# Reading a minibinder interface, swap by swap

The surface our binder covers is mostly helical, with hydrophobic and aromatic side chains lying among charged ones. It belongs to our target, a MerR family DNA-binding transcriptional regulator from Pseudomonadota, and the sequence here may be just one domain of that protein.

Target sequence: MTQLFTVTELAGLLDITPRAIRFYEQKGLINPRRAGKTRVYTHRDKARLQLILRGKRLGFSLTEIGEYLDLYEVDRTQTSQLQLLQEKVTERIELLEAQQRDLQQTLSELHDVRDQVERAMAERTPVAGKQSGDGKADSDAA

Our starting minibinder, 71 residues long: SDDDEVIAELRKQLLEEYGEEFTEEELRGIFKMMRDIGFDPEKIYQRVKNDPELMEKHIGFLKFLRAILAQ

Predicted complex (target, then binder):
């Protein structure tokens, strides 16, 4: 379950001001979501802020920290898009394969019905030699 | 468990190809930090390991995270 923080809660947890958090947001270092009018921060936003604060204490510039935080952002987005595409393509393939199986079953059933009809039609065709060659009823007609 | 195999490979490559010595403990902590901020360290390594220019940038990031870890 993903925990969400308000700016006040997150500022308190990190012992900084809400103004500092908004400053890092303005710089593009974090990107909180909104719940209606209110900004909400995730555990990931908290972890990024912790990294920023610790990097600053070590003397790294915000430019350097931002470059590291952005280094693989394109790949993460592309990976998520590829994963979503893979899921959608897989779902479509499975659907089409199920439709193919249903079609094959329907064709098989129709072939069986056709065979039954053809067999029934053949049974209704008189055997002329048998009917015409047995004349017992003629001799009793007298 | 899966990290252990990737960490061993990365550690070997860092030392042998780039002269950079990291401990397994350091790399384990670095991988956790990367995941916390939304990166997949195994996937990133697989992409960069055969591209020296990208690997050098990755090493810079690893050194940054090691410095953070040491605080």
């Amino acid at each position: 379950m993903t925990q969400l923080f308000t700016v006040t809660e997150l500022a308190g947890l990190l012992d900084i001001t809400p103004r500092a958090i908004r400053f890092y947001e303005q710089k593009g270092l974090i990107n909180p979501r909104r719940a209606g009018k209110t900004r909400v921060y995730t555990h990931r936003d908290k972890a990024r802020l912790q990294l920023i604060l610790r990097g600053k204490r070590l003397g790294f510039s915000l430019t350097e920290i931002g470059e590291y935080l952005d280094l693989y952002e394109v790949d993460r987005t592309q990976t998520s898009q590829l994963q979503l595409l893979q899921e959608k393509v897989t779902e479509r393939i499975e659907l089409l394969e199920a439709q193919q199986r249903d079609l094959q079953q329907t064709l098989s059933e129709l072939h069986d019905v056709r065979d039954q009809v053809e067999r029934a039609m053949a049974e209704r065709t008189p055997v002329a030699g048998k009917q015409s060659g047995d004349g017992k009823a003629d001799s009793d007609a007298a | 468990s899966d990290d252990d195999e990737v960490i061993a490979e990365l550690r070997k490559q860092l030392l042998e190809e780039y002269g950079e010595e990291f401990t397994e403990e350091e790399l384990r902590g670095i991988f956790k930090m990367m995941r916390d901020i939304g990166f997949d360290p195994e996937k990133i390594y697989q992409r960069v390991k055969n591209d020296p220019e990208l690997m050098e940038k990755h090493i810079g990031f690893l050194k940054f995270l090691r410095a953070i870890l040491a605080q």

Every structure and binding change we discuss comes from a prediction model, with nothing measured in the lab.

In the starting model, the binder's Ile37, Phe39, Ile44 and Arg47 form one side of the interface, and its His58, Phe61, Phe64, Ile68 and Gln71 form the other. Swaps are always made in the binder, and each mutant is compared with the parent sequence, meaning the best design so far.

## 1. Glu24 to Asp

Predicted affinity for the Glu24 to Asp mutant stays about the same. This position in the binder's second helix has no steady contact with the target in either form, so shortening the acid has little to disturb. Elsewhere, the binder's Gln71 stops packing against target Arg54, at no evident cost.

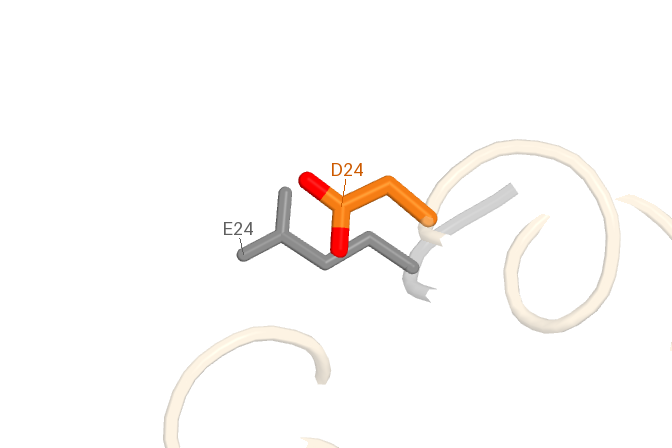
Glu24 to Asp, with the old side chain gray and the new one orange; target residues, blue in these close-ups, are too distant to be drawn here. Dashes in these pictures mark polar contacts in a single prediction; the discussion ignores those that don't recur across predictions.

## 2. Ile37 to Tyr and Gly38 to Glu

With Ile37 to Tyr and Gly38 to Glu together, the modelled complex weakens. Isoleucine rests against target Ala47 and Arg48, with a backbone hydrogen bond to the latter. Tyrosine keeps Ala47 but leaves Arg48, reaching target Leu51 and hydrogen bonding to Arg54. The neighboring loop glutamate only grazes target His43 and Arg44.

The binder's Phe39 also loses target Leu69, and its Arg47 trades a salt bridge with target Asp75 for a backbone contact. The added bulk may shift this side of the interface, but we cannot separate the two swaps.

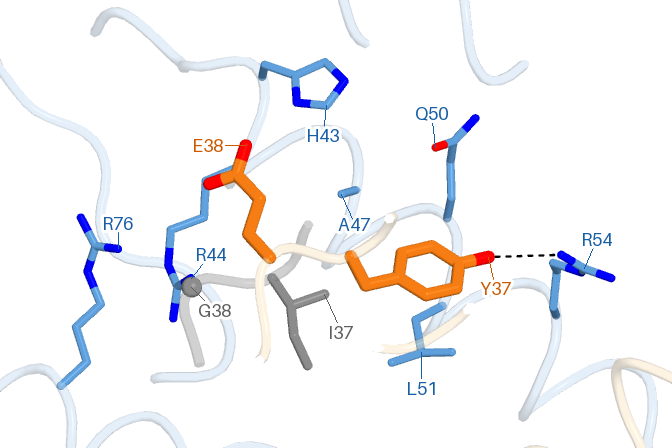
Ile37 to Tyr and Gly38 to Glu, with target residues including Arg44, Ala47, Leu51 and Arg54.

## 3. Ile37 to Val

With Ile37 to Val, the binder is predicted to perform like the parent sequence. Valine still lies against target Ala47 and Arg48, though the backbone hydrogen bond goes. A smaller branched hydrophobe seems sufficient at this spot in the second helix.

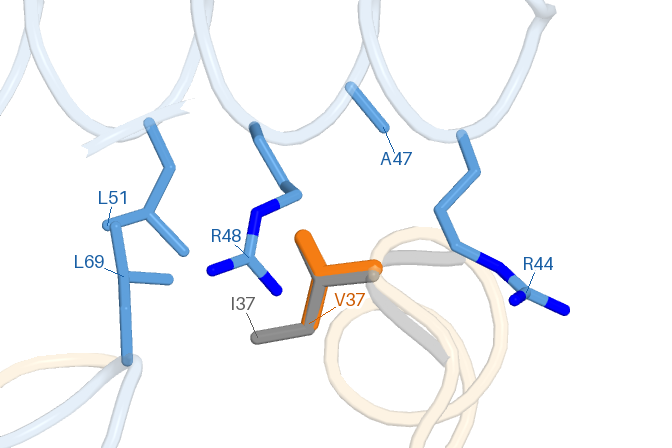
Ile37 to Val beside target Ala47, Arg48 and Leu51.

## 4. Phe39 to Met

In this model, Phe39 to Met appears to leave the binder no better or worse at binding. From its loop, methionine covers target Leu69 and Tyr72, just as phenylalanine does. That suggests hydrophobic cover matters more here than an aromatic ring.

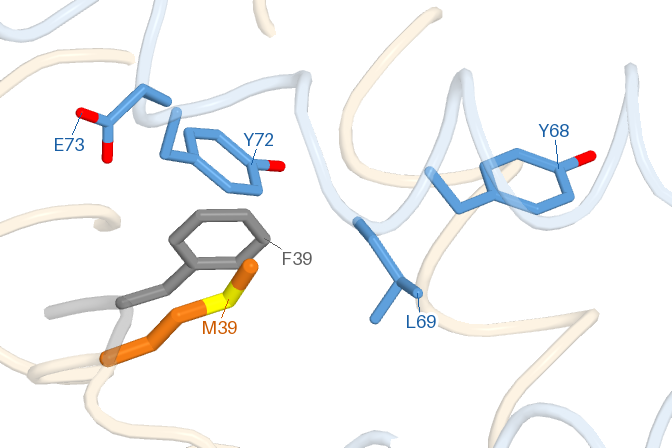
Phe39 to Met near target Leu69 and Tyr72.

## 5. Arg47 to Gln

Arg47 to Gln is computed to be an affinity-neutral change. Arginine, in the binder's third helix, packs against target Asp75 and forms a salt bridge with it. Glutamine offers an uncharged hydrogen bond instead, so the positive charge looks dispensable.

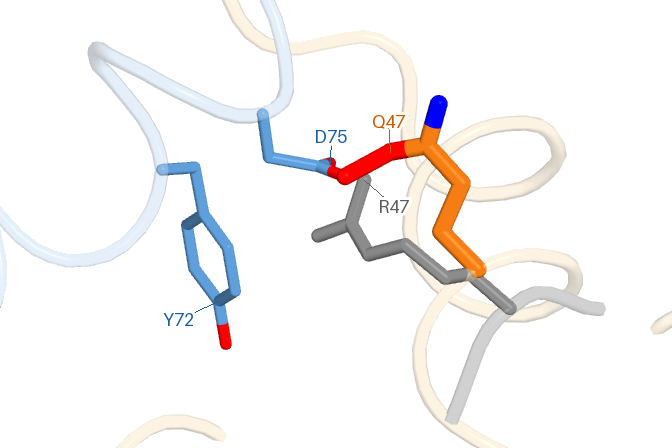
Arg47 to Gln near target Tyr72 and Asp75.

## 6. Phe64 to Asn

Predicted affinity for the Phe64 to Asn mutant falls sharply. Phenylalanine projects from the binder's fourth helix into a patch formed by target Leu51, Gly55, Phe60, Ile65 and Tyr68. With asparagine, the model cannot place the binder confidently. A short polar amide probably leaves this greasy patch unfilled, and finds few hydrogen bond partners there.

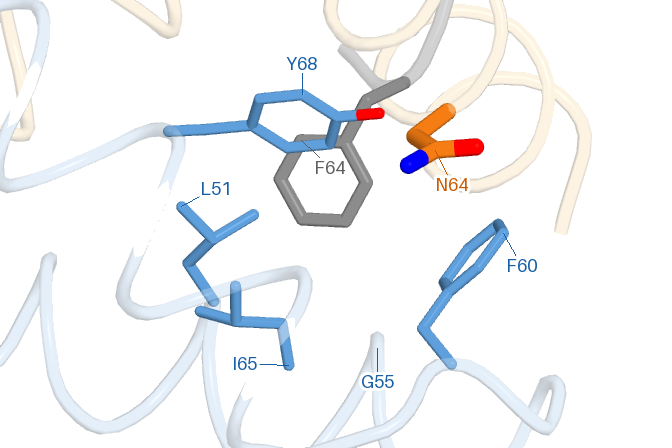
Phe64 to Asn among target Leu51, Gly55, Phe60, Ile65 and Tyr68.

## 7. Leu65 to Arg

Owing to Leu65 to Arg, the predicted complex weakens greatly. Leucine only brushes target Leu51, yet the mutant has no reliable binding pose. So light a contact does not explain the drop. Perhaps a long, charged side chain disrupts the binder's own packing, or sits badly beside the hydrophobic interface.

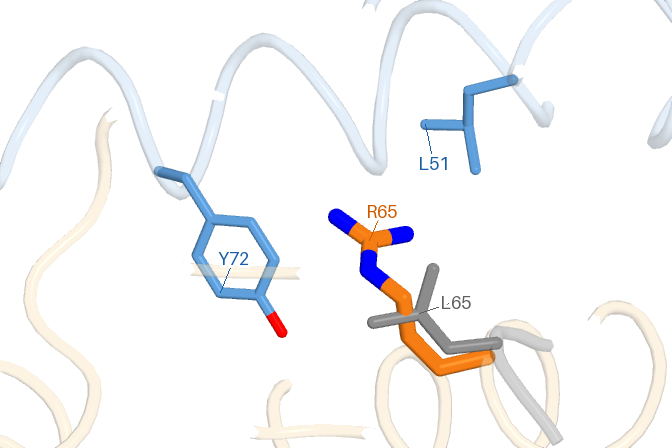
Leu65 to Arg near target Leu51 and Tyr72.

## 8. Gly38 to Glu and Leu69 to Pro

Given Gly38 to Glu and Leu69 to Pro, the binder is predicted to fall far short of the parent sequence. The original residues are peripheral: glycine skims target Arg44 and Arg76, and leucine skims target Arg54. The mutant's placement is too uncertain to read contacts from. Proline could distort the fourth helix, and glutamate could restrict the loop, but neither swap is tested alone.

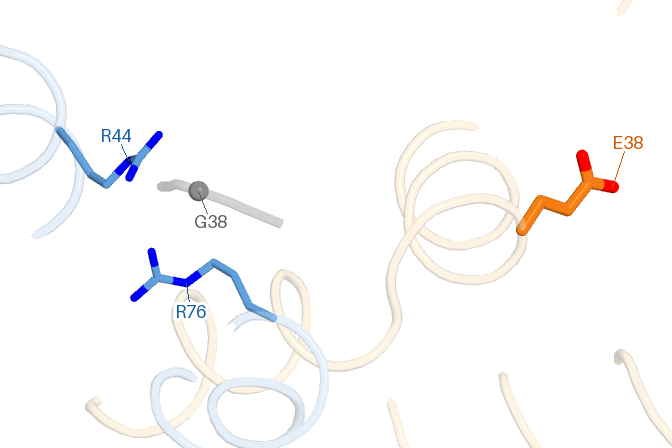
Gly38 to Glu near target Arg44 and Arg76, with the mutant laid onto the earlier design's pose.

## 9. Ile68 to Met

Ile68 to Met appears to leave the modelled binder worse at binding. Isoleucine, late in the fourth helix, contacts target Leu51, Arg54 and Leu58, and makes a backbone hydrogen bond to Arg54. Methionine reaches toward target Gly55 and Phe60 but gives up Leu51 and that bond. Both residues are hydrophobic, so shape is the likely difference.

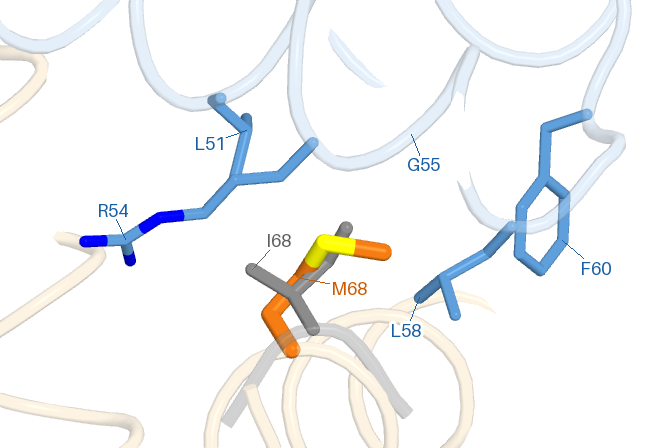
Ile68 to Met among target Leu51, Arg54, Gly55, Leu58 and Phe60.

## 10. Arg47 to Leu

For the modelled complex, Arg47 to Leu is an affinity-neutral change. The salt bridge to target Asp75 disappears, and leucine makes no lasting contact in its place. Taken with the glutamine mutant, this suggests the pairing contributes little, perhaps because water competes for both charges.

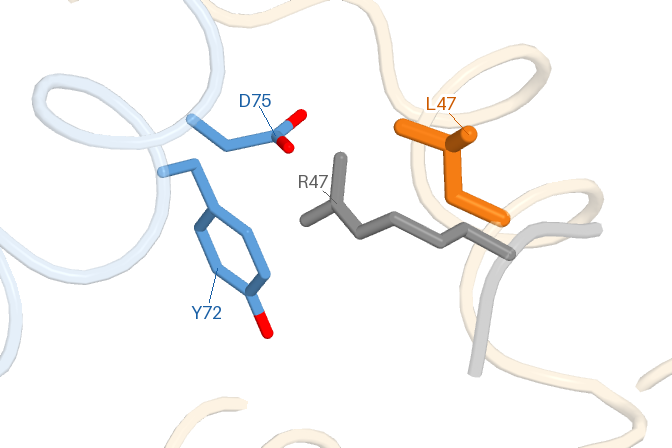
Arg47 to Leu near target Tyr72 and Asp75.

## 11. Ile68 to Pro

Predicted affinity for the Ile68 to Pro mutant drops steeply. Where isoleucine sits against target Leu51, Arg54 and Leu58, we now have no trustworthy pose. Proline has little reach and lacks the backbone NH that a helix needs, so it may spoil both the fit and the structure supporting it.

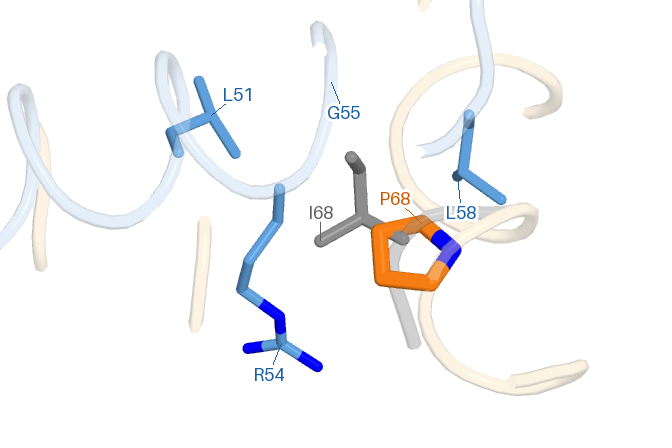
Ile68 to Pro near target Leu51, Arg54, Gly55 and Leu58, with the mutant laid onto the earlier design's pose.

## 12. Phe64 to Met

With Phe64 to Met, the predicted complex holds about as well as before. Methionine keeps target Phe60, Ile65 and Tyr68 while releasing Leu51 and Gly55, and the binder's Ile68 picks up Gly55. Compare this with asparagine: the patch seems to need a sizeable nonpolar side chain, which need not be a ring.

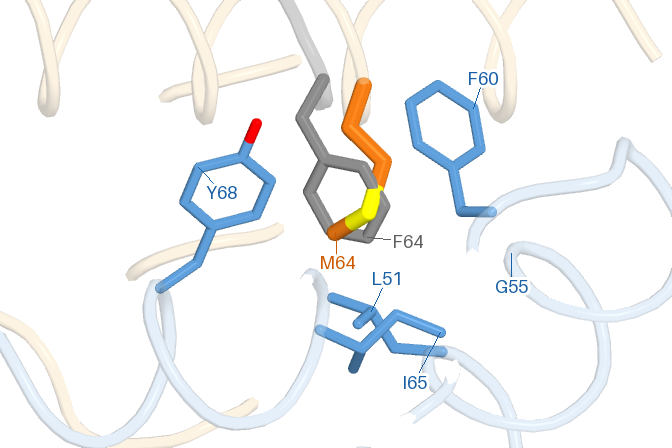
Phe64 to Met among target Leu51, Gly55, Phe60, Ile65 and Tyr68.

## 13. Phe39 to Leu

The Phe39 to Leu mutant is expected to perform like the parent sequence. Leucine loses target Leu69 but stays on Tyr72. Every hydrophobe we have seen here covers that tyrosine, which may be the more useful contact.

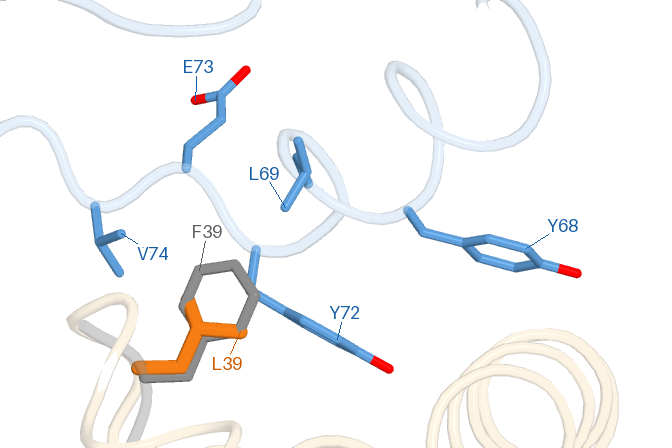
Phe39 to Leu near target Leu69 and Tyr72.

## 14. Leu69 to Glu

In this model, Leu69 to Glu leaves binding essentially unchanged. Leucine's faint contact with target Arg54 goes, and glutamate forms no steady salt bridge despite its opposite charge. This position in the fourth helix apparently does not need to be hydrophobic.

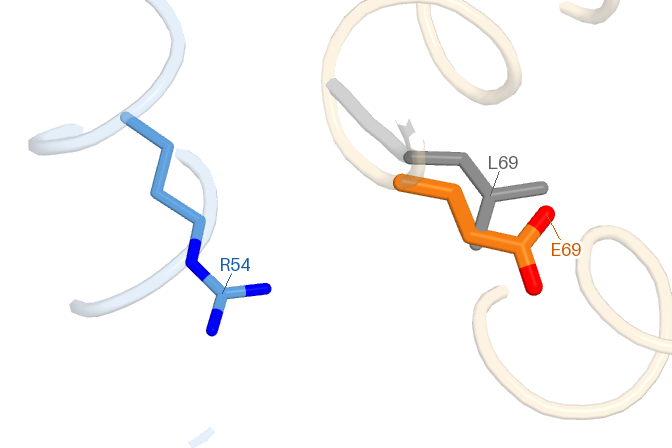
Leu69 to Glu near target Arg54.

## 15. Gly60 to Glu

Gly60 to Glu is predicted to enhance affinity, and this mutant becomes the parent sequence. Both residues make only glancing contact with target Tyr68. Elsewhere, the binder's Ile37 gains a backbone hydrogen bond to target Arg44, and its Phe64 loses target Gly55.

Direct contact does little to explain the gain. Glutamate favors helices more than glycine does, so it may steady the fourth helix, which presents so much of the interface.

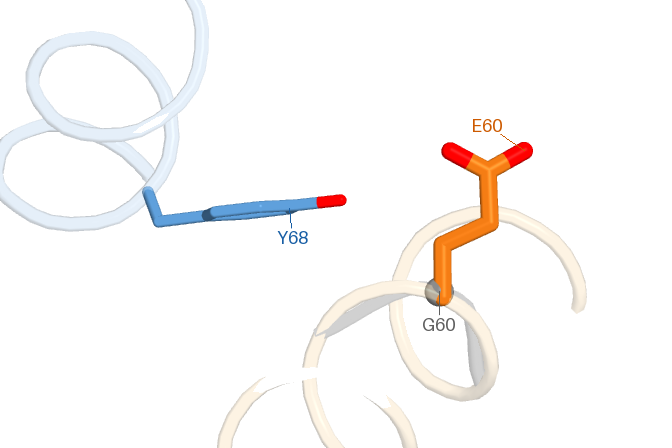
Gly60 to Glu beside target Tyr68.

## 16. Glu20 to Leu and Lys43 to Pro

Predicted affinity for the mutant carrying Glu20 to Leu and Lys43 to Pro goes up. Both swaps join Glu60 in the new parent sequence. Position 20 lies in a loop and position 43 in the third helix, and neither touches the target steadily, before or after.

The binder's Leu65 now takes over from Phe64 against target Leu51, while its Ile37 loses the backbone bond to target Arg48. The benefit may come indirectly, through the binder's shape, and we cannot assign it to either swap.

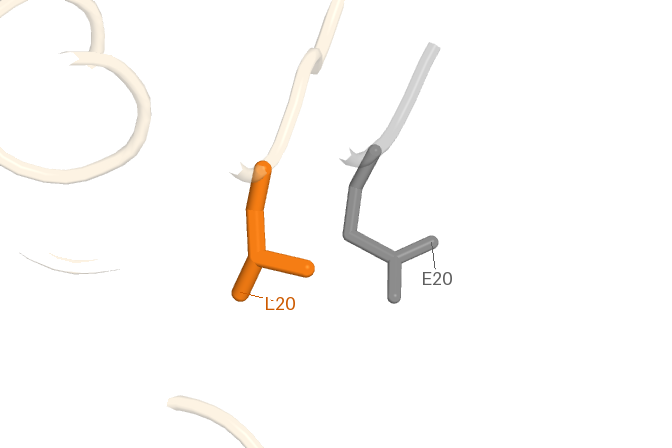
Glu20 to Leu, with no target residue close enough to be drawn.

## 17. Phe61 to Ala

Owing to Phe61 to Ala, the modelled complex weakens severely. Phenylalanine reaches from the fourth helix across target Tyr68, Leu71 and Tyr72. Alanine still touches the tyrosines but loses Leu71, and contacts shift around the binder's Ile37 and Phe39. A methyl group probably buries far too little of this broad surface.

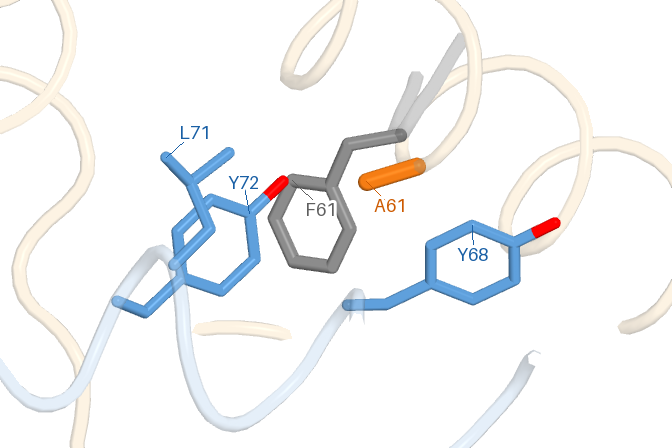
Phe61 to Ala against target Tyr68, Leu71 and Tyr72.

## 18. Phe64 to Gly

With Phe64 to Gly, the binder is predicted to do far worse than the parent sequence. The side chain lying against target Phe60, Ile65 and Tyr68 is gone, and the model finds no convincing pose. This fits the need for nonpolar bulk that asparagine and methionine suggest, and glycine may loosen the helix too.

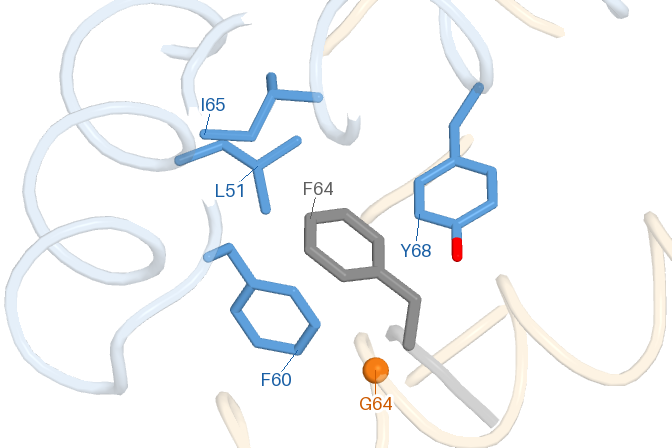
Phe64 to Gly among target Leu51, Phe60, Ile65 and Tyr68.

## 19. Ile44 to Met

In this model, Ile44 to Met appears to leave the binder much worse at binding. Isoleucine, in the third helix, contacts target Tyr72 and Asp75, while methionine keeps only the tyrosine. The binder's Ile37 and Leu65 both lose target Leu51, although Phe64 regains it and new backbone hydrogen bonds appear. A compact, branched side chain may seat this region better, but the contacts only partly explain so large a drop.

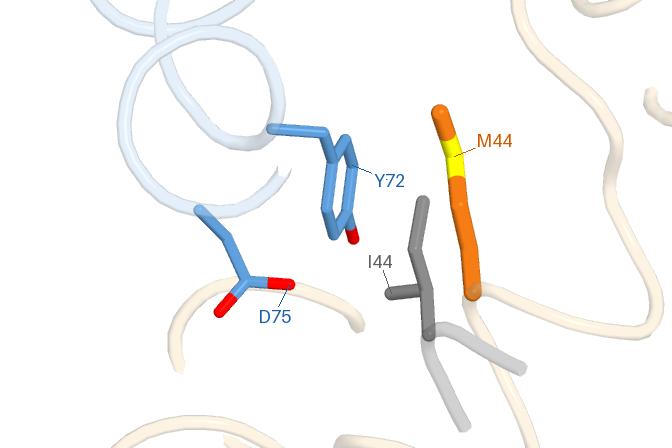
Ile44 to Met beside target Tyr72 and Asp75.

## What this target wants

The best design comes from mutant 16 and carries Glu20 to Leu, Lys43 to Pro and Gly60 to Glu. Its interface is confidently modelled, and its predicted binding is far better than that of the start.

Final sequence: SDDDEVIAELRKQLLEEYGLEFTEEELRGIFKMMRDIGFDPEPIYQRVKNDPELMEKHIEFLKFLRAILAQ

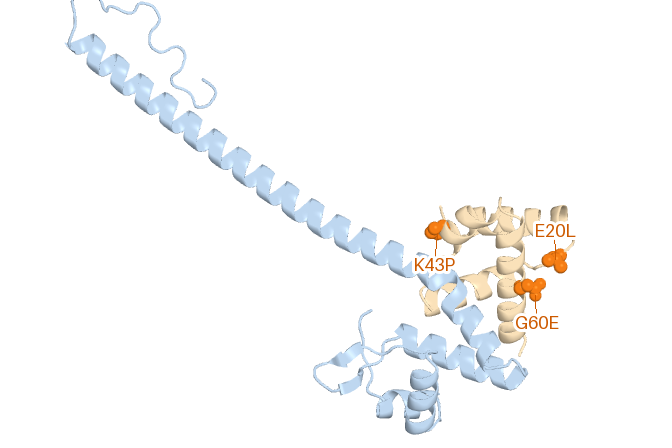
The final complex, with the target pale blue, the binder pale orange and the side chains that differ from the start as orange spheres.

The predictions favor a well-fitted hydrophobic face on the binder's fourth helix. That means a large side chain such as Phe61 across target Tyr68, Leu71 and Tyr72, and phenylalanine or methionine at binder position 64 against target Phe60, Ile65 and Tyr68. It also means keeping the binder's Leu65 and Ile68 by target Leu51.

On the other side, they favor the binder's Ile44 on target Tyr72, a modest branched residue at position 37, and a hydrophobe at 39, where phenylalanine, methionine and leucine all serve. The binder's Arg47 and Leu69 are replaceable. Its His58 and Gln71 hydrogen bond to target Tyr72 and Arg54 respectively, but neither is swapped here.

What the predictions disfavor is shrinking binder positions 61 or 64 to very small residues, putting asparagine at 64 or arginine at 65, placing proline at 68, and treating methionine as a substitute for isoleucine at 44 or 68. They favor preserving that core while varying positions outside it, since every swap carried forward has little or no direct contact with the target.